# An antibody Fv against a Desulfovibrio carrier domain-containing protein

Target sequence: MRYDEISLKVREIVAHLFERDAATLSDDTLLMQDLPCESIDLLEVGVQLGATFHIFVDEERAFLRSLRYQLASAPDAAAFLREHYGHLDEARRQQLAAYYTDADGMALQSPLTLGDIAHWVEQALAATRQDA

Starting Fv: VH: QVQLQQSDAELVKPGASVKISCKASGYTFTLVSFHWVKQKPEQGLEWIGYILLRNGNTKYNEKFKGKATLTADKSSSTAYMQLNSLTSEDSAVYFCKMSPKSYWGQGTTLTVSS VL: DIVMTQSQKFMSTSLGNRVSVTCKASQNIYNFLAWFQQKPGQSPKTLIYSATNRHSGVPDRFTGSGSGTDFTLTINNVQSEDLAEYFCQQMDDLPLTFGGGTKLEIK

Predicted complex (target, then binder):
């Protein structure tokens, strides 16, 4: 499945769940800041992703869940992100590292984008195809 | 470079309101919040709340609900804190701080005097 | 609210000595603790984040240790410019809360 199709399906899921027009959403849309998505709503997003793409959704990686706590415990934030968040490109991983490991450290607002989710789904689908 | 400039010191009478500003420049972050901190002599630091510049979402310390109102103007990169129904207990230095990155304003001294 | 306690309000030491400032949280805050330095008439400056990590430009004589509820800022080889007040702050849950501060005097 091409990335553009994955991204479109992610936007359609989110648009339906939060009663929005998918045409107003993009890879840059902040799921929890631009939409009425609370932490409990991520469970339903995960269910819909799993049903739509026929995959097991690793919510920790797909939704950056607890990333704040994970980076706080990591000796090397960049190495941790490369190992566990390889579906994100280097620029995005650097952005997340700066966001969470800044000395002021109070990045209390989720920076999760629809693009982050779509890239995770792309990697998950590629792994499933190799097993087939 | 990133700079936070707060408005000048204020001398006001009890019962009045005041609006303190904090203008940020030189930043490139896409998700920015402004925190406000109160400091009284001998009482240390108290966190008042924050405002997210992107969408105006706020969180308040319960102690300051009704006392403080946080607003922001995205086009000017300026955060505001309005303090209402002032008493002598509101006399303090107030700091703004931008997150992410630990950029502090210079502080605004508020004196409430009868 | 999470209460942060700095049991020593004042400490006095001599140049070159080692001092330790303690901070206790009323509940587990993992490593979500920062240490600030504030010199008279200035804004706070972040020394340590995530309990143990030095902020950029902070001398390595400042070290943070601890996790959970008990945290320590250690200043080795105390210098004259270390005359300041030191605060801890928890960053685990809202409202964000500060310790009462510890004033360091240098004889």
């Amino acid at each position: 499945m091409r990335y553009d199709e994955i991204s479109l399906k992610v936007r359609e899921i989110v648009a339906h769940l939060f009663e929005r027009d998918a045409a107003t959403l993009s890879d840059d849309t902040l799921l929890m800041q631009d939409l009425p998505c609370e932490s409990i709503d991520l469970l339903e997003v995960g269910v819909q992703l799993g049903a739509t793409f026929h995959i097991f959704v690793d919510e920790e990686r797909a939704f950056l869940r607890s990333l704040r706590y994970q980076l706080a415990s990591a000796p090397d934030a960049a190495a941790f992100l490369r190992e566990h968040y390889g579906h994100l490109d280097e620029a995005r991983r650097q952005q997340l590292a700066a966001y969470y490991t800044d000395a002021d450290g109070m990045a209390l607002q989720s920076p999760l984008t629809l693009g982050d989710i779509a890239h995770w789904v792309e990697q998950a689908l590629a792994a499933t195809r190799q097993d087939a | 470079q990133v700079q936070l400039q707060q408005s000048d010191a204020e001398l006001v009478k009890p019962g009045a309101s005041v609006k303190i500003s904090c203008k940020a420049s030189g930043y490139t972050f896409t998700l920015v919040s402004f925190h406000w901190v109160k400091q009284k002599p001998e009482q240390g630091l108290e966190w008042i709340g924050y405002i997210l510049l992107r969408n105006g979402n706020t969180k308040y310390n319960e102690k300051f609900k009704g006392k403080a109102t946080l607003t922001a103007d995205k086009s000017s990169s300026t955060a505001y804190m309005q303090l209402n129904s002032l008493t002598s207990e509101d006399s303090a230095v107030y700091f703004c701080k931008m997150s992410p990155k630990s950029y502090w304003g210079q502080g605004t001294t508020l004196t409430v005097s009868s | 609210d999470i209460v942060m306690t700095q049991s020593q309000k004042f400490m006095s030491t001599s140049l070159g000595n080692r001092v330790s400032v303690t901070c206790k949280a009323s509940q587990n805050i993992y490593n979500f603790l920062a240490w600030f330095q504030q010199k008279p008439g200035q804004s706070p400056k972040t020394l340590i984040y995530s309990a143990t990590n030095r902020h950029s430009g902070v001398p390595d004589r400042f070290t943070g240790s601890g996790s959970g509820t008990d945290f320590t800022l250690t200043i080795n080889n105390v210098q004259s410019e270390d005359l300041a007040e030191y605060f801890c702050q928890q960053m685990d849950d809202l409202p964000l809360t500060f310790g009462g501060g510890t004033k360091l005097e240098i004889k």

The target is a carrier domain-containing protein from Desulfovibrio, possibly just one domain of it. The site includes helical residues Q33, D34, R68, Y69 and A72, the nearby loop residue L30, and a stretch of helix and loop from Y99 to S110.

Binder residues carry the prefix HC (heavy chain) or LC (light chain) and are numbered sequentially along each chain. Residues without a prefix belong to the target. All structures here are predicted, and every binding outcome is computed from them rather than measured. Each mutant is compared with the working design, the best one up to that point.

## The light-chain face

LC Y49->I increases predicted affinity. The tyrosine at this framework position lies against target T101 and A103, whereas isoleucine rests on D102. Meanwhile, HC K101 gains a salt bridge to D102 and HC S99 a hydrogen bond to D104, although a few contacts disappear, including the hydrogen bond from LC N31 to the A72 backbone. The smaller side chain may let CDR-H3 settle against the acidic residues. This mutant becomes the working design.

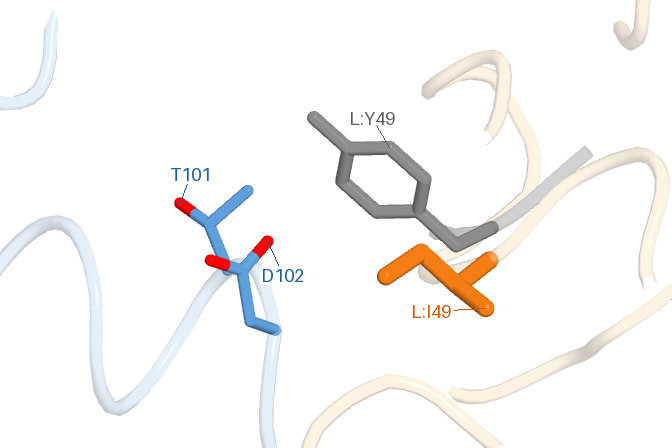
LC Y49->I near target T101 and D102, with the old binder overlaid on the new pose, the old side chain gray, the new one orange and target residues blue. Each close-up shows one of several predicted models, with close polar atoms joined by dashes; the text goes by what most predictions agree on, which may be fewer bonds.

With LC F32->W, predicted affinity falls. Phenylalanine in CDR-L1 sits against target R68, Y69 and A72. Tryptophan keeps R68 and A72 and reaches A103 and A107, but leaves Y69. The alanines apparently do not make up for the lost aromatic partner.

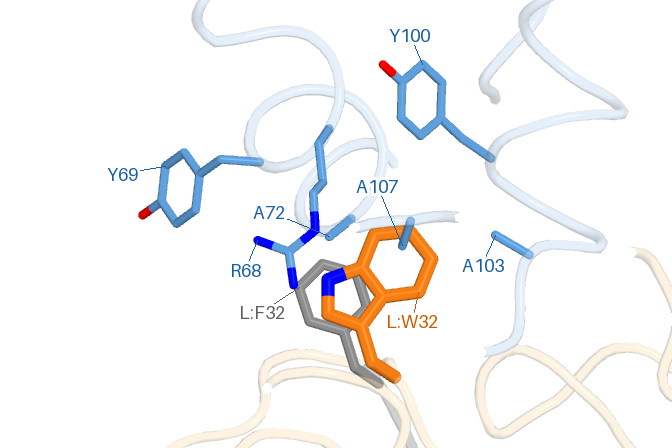
LC F32->W among target R68, Y69, A72, Y100, A103 and A107.

LC L96->S is predicted to destabilize the complex. In the working design, this CDR-L3 leucine meets target L108, while serine touches M106 instead. HC L31 regains a contact with P111, but a small polar group is probably a poor substitute for leucine against leucine.

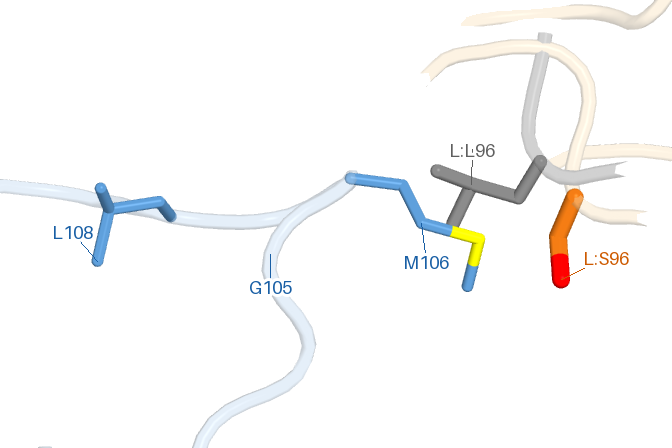
LC L96->S beside target G105, M106 and L108.

Predicted affinity is lower for LC L94->F. Both side chains lie against target L108, so the contacts do not explain the difference. The rigid ring may simply fit less well.

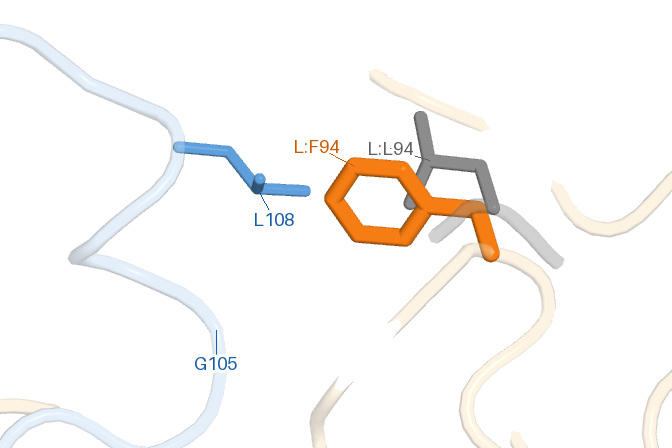
LC L94->F beside target G105 and L108.

LC F32->D is predicted to be very harmful. The model cannot place this mutant on the target with confidence, so there are no new contacts to interpret. Aspartate might seem a natural partner for target R68, but it removes the broad nonpolar surface that covers R68, Y69 and A72.

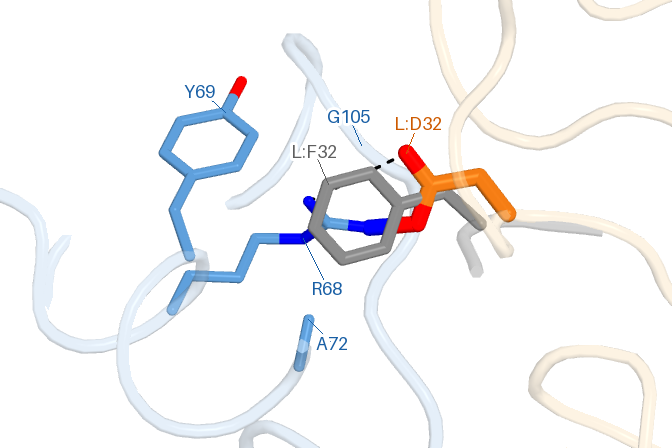
LC F32->D with target R68, Y69, A72 and G105.

Predicted affinity also drops sharply with LC F32->E, and the binding mode is again uncertain. A longer reach does not rescue the acid. Taken with the tryptophan and aspartate mutants, this suggests that the position needs a nonpolar side chain of about phenylalanine's size and shape.

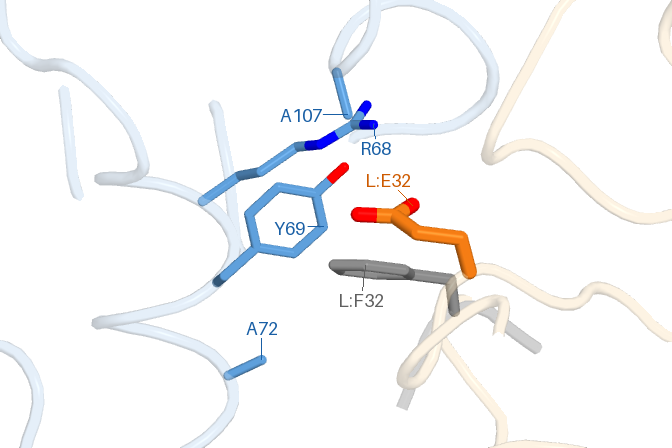
LC F32->E with target R68, Y69, A72 and A107.

## Around target D104

HC S102->D is predicted to destabilize the complex severely. This CDR-H3 serine hydrogen-bonds to target D104 through both its backbone and its side chain. Aspartate loses those bonds and brings one negative charge close to another, so repulsion probably compounds the loss.

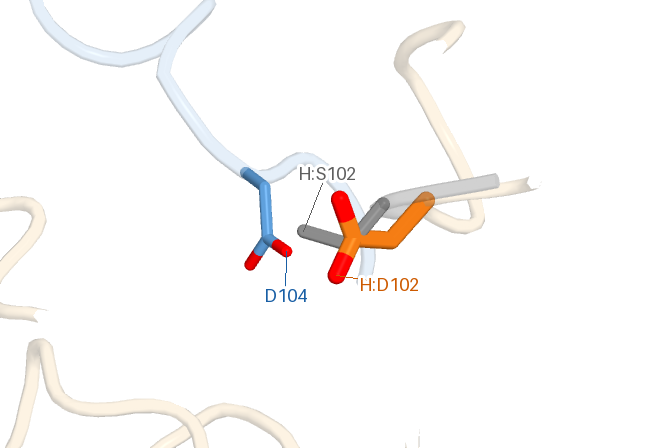
HC S102->D next to target D104.

LC L96->K decreases predicted affinity. Lysine gives up the contact with target L108 and forms a salt bridge with D104, which HC K97 already pairs with. Elsewhere, the HC Y50 hydrogen bond to Q109 and the HC K101 salt bridge to D102 both break. A new charge pair need not repay what it displaces, and as with serine, leaving L108 seems costly.

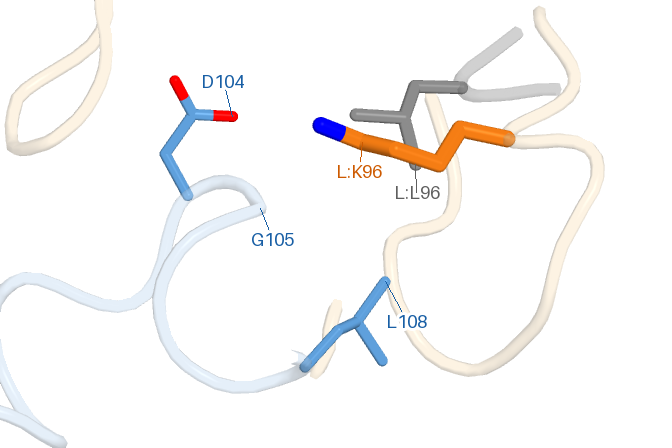
LC L96->K with target D104, G105 and L108.

For HC S102->P, predicted affinity falls. Proline still touches target D104, but has neither a backbone NH nor a hydroxyl to donate a hydrogen bond. Its neighbor HC K101 also loses its packing and salt bridge with D102. Both replacements of this serine point to the value of hydrogen-bond donors here, and proline's milder penalty fits its lack of a repelling charge.

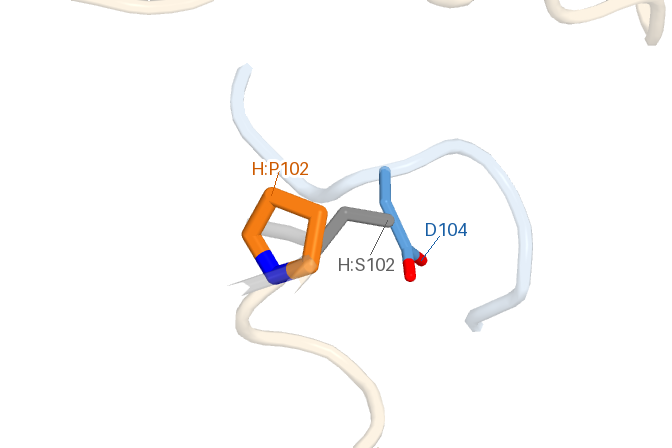
HC S102->P next to target D104.

## The heavy-chain loops and the edge of the site

With HC S33->L, predicted affinity rises. Serine in CDR-H1 contacts only target M106. Leucine keeps that contact and extends to Q109, while HC L31 picks up Q33. The larger nonpolar side chain probably fills spare room beside the methionine and covers more of the target's surface. The replacement joins LC I49 in the working design.

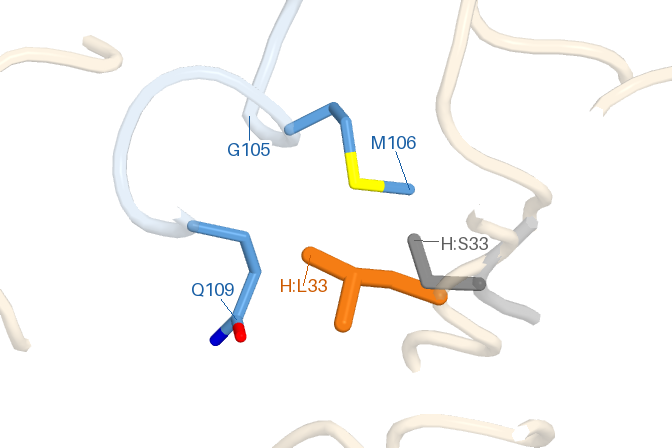
HC S33->L with target G105, M106 and Q109.

HC P100->R produces a large decrease in predicted affinity. Proline rests against target D102, and arginine forms a salt bridge with that residue while also touching M106. However, HC K101 loses its own salt bridge, packing and backbone-to-backbone hydrogen bond with D102. Arginine appears to displace a better-placed partner, and removing proline may also loosen CDR-H3.

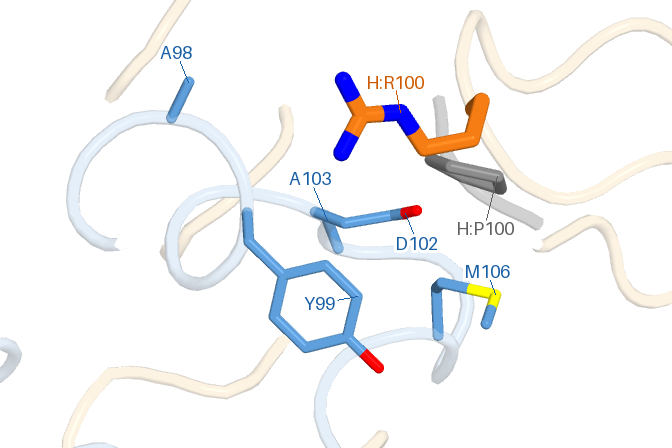
HC P100->R among target A98, Y99, D102, A103 and M106.

LC N53->S leaves predicted affinity essentially unchanged. Asparagine and serine both only graze target T101, as befits a peripheral CDR-L2 position. The contact between LC L96 and L108 also drops out, a reminder that losing one modelled contact does not always change the outcome. The working design keeps its asparagine.

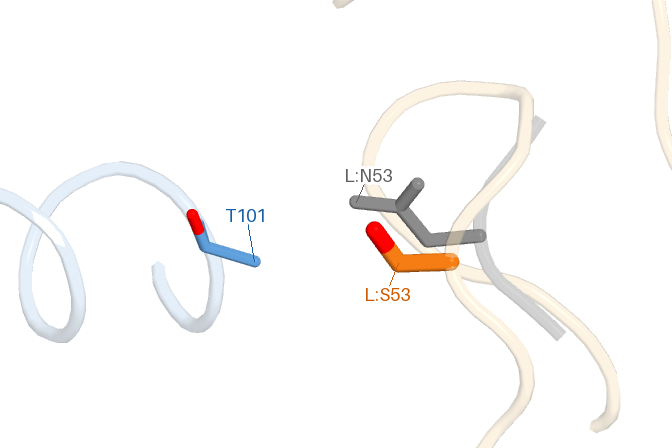
LC N53->S near target T101.

Predicted affinity is much lower with HC R54->A. This CDR-H2 arginine does two jobs, lying against target L30 and pairing its charged tip with D34. Alanine is too short for either and makes no consistent contact with the target. A new backbone hydrogen bond from HC K101 to D104 evidently cannot compensate.

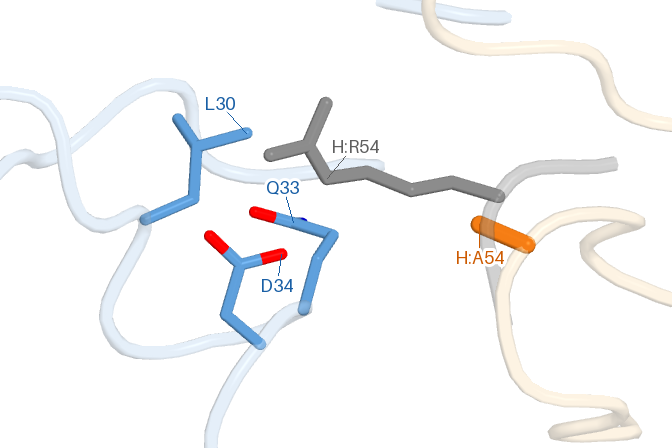
HC R54->A with target L30, Q33 and D34.

HC Y50->R is predicted to be strongly destabilizing. Tyrosine hydrogen-bonds to target Q109, and arginine both keeps such a bond and packs against that residue, while HC L31 loses Q33. These changes hardly explain so large a penalty. One possibility is that a flexible, charged side chain is poorly accommodated where the ring used to sit.

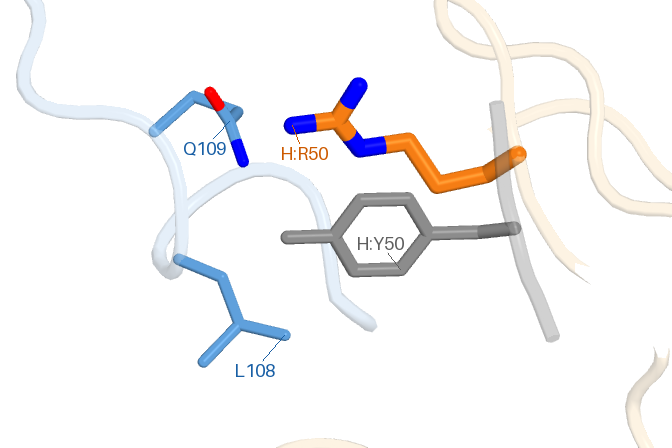
HC Y50->R beside target L108 and Q109.

## Along target T101 to M106

LC I49->Y lowers predicted affinity. This restores the starting tyrosine, now alongside HC L33. Isoleucine contacts only target D102, whereas tyrosine lies against T101 and D102 and adds a hydrogen bond to D102. Farther away, LC L96 loses L108. The local contacts alone would suggest a gain, yet isoleucine is favored with either residue at HC position 33, perhaps because its compact shape allows a better overall fit.

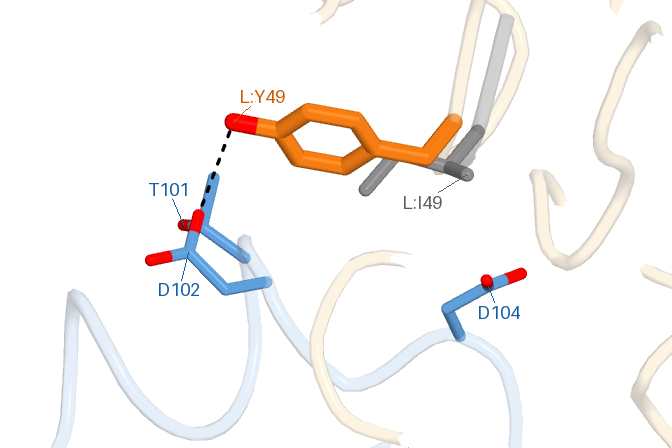
LC I49->Y with target T101, D102 and D104.

With HC S99->G, predicted affinity falls steeply. Serine hydrogen-bonds to the backbone of target G105 and nestles against G105 and M106. Glycine only brushes D104 and M106, and LC L96 again loses L108. The missing hydroxyl probably matters, and glycine's flexibility may also unsettle CDR-H3.

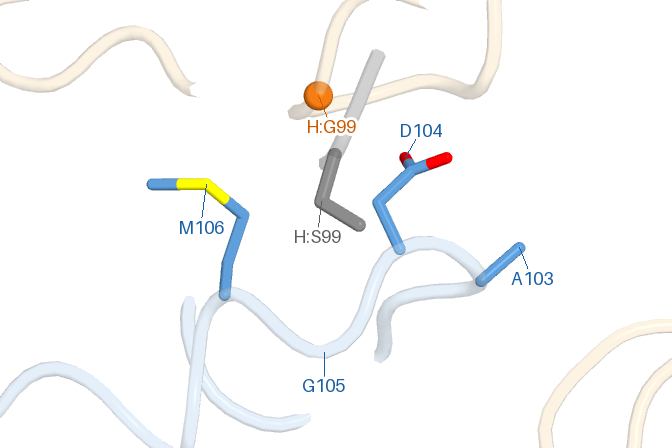
HC S99->G with target A103, D104, G105 and M106.

## The whole complex

The best design overall carries LC Y49->I / HC S33->L. Its predicted affinity is much higher than that of the starting Fv, and its interface is modelled with confidence.

Final Fv: VH: QVQLQQSDAELVKPGASVKISCKASGYTFTLVLFHWVKQKPEQGLEWIGYILLRNGNTKYNEKFKGKATLTADKSSSTAYMQLNSLTSEDSAVYFCKMSPKSYWGQGTTLTVSS VL: DIVMTQSQKFMSTSLGNRVSVTCKASQNIYNFLAWFQQKPGQSPKTLIISATNRHSGVPDRFTGSGSGTDFTLTINNVQSEDLAEYFCQQMDDLPLTFGGGTKLEIK

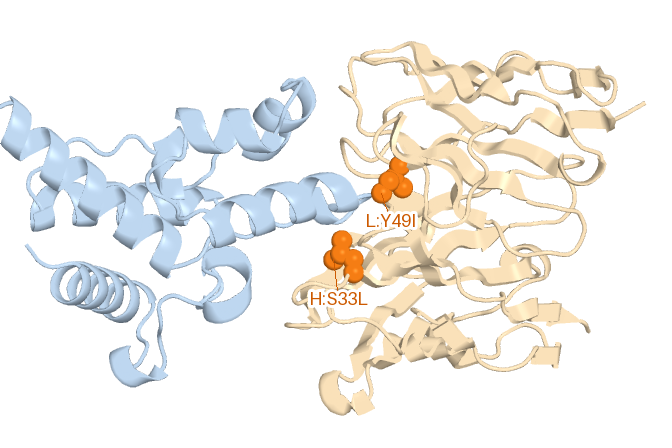
The final complex, with the target pale blue, the binder pale orange and the side chains that differ from the start shown as orange spheres.

## What this target wants from a binder

The predictions favor a precisely arranged CDR-H3 along target D102 to M106. HC K101 and HC K97 supply positive charges for D102 and D104, while small hydroxyl side chains at HC S99 and HC S102 hydrogen-bond to the G105 backbone and to D104. HC P100 is best kept as proline, and a compact isoleucine at LC 49 suits the surface beside D102 better than tyrosine.

Around this polar center, the models prefer nonpolar side chains of the appropriate size: phenylalanine at LC 32 against R68, Y69 and A72, leucines at LC 94 and LC 96 against L108, and leucine at HC 33 against M106 and Q109. In CDR-H2, they favor tyrosine at HC 50 for Q109 and a long, positive arginine at HC 54 for L30 and D34. The peripheral LC 53 accepts either asparagine or serine.

The predictions argue against acids at LC 32 or HC 102, larger rings at LC 32 or LC 94, and polar side chains at LC 96. They also disfavor trimming HC R54 or HC S99, or putting arginine at HC 50. Although the site is acidic, the added positive charges at LC 96 and HC 100 lower predicted affinity, so a new salt bridge should be weighed against the interactions it disrupts.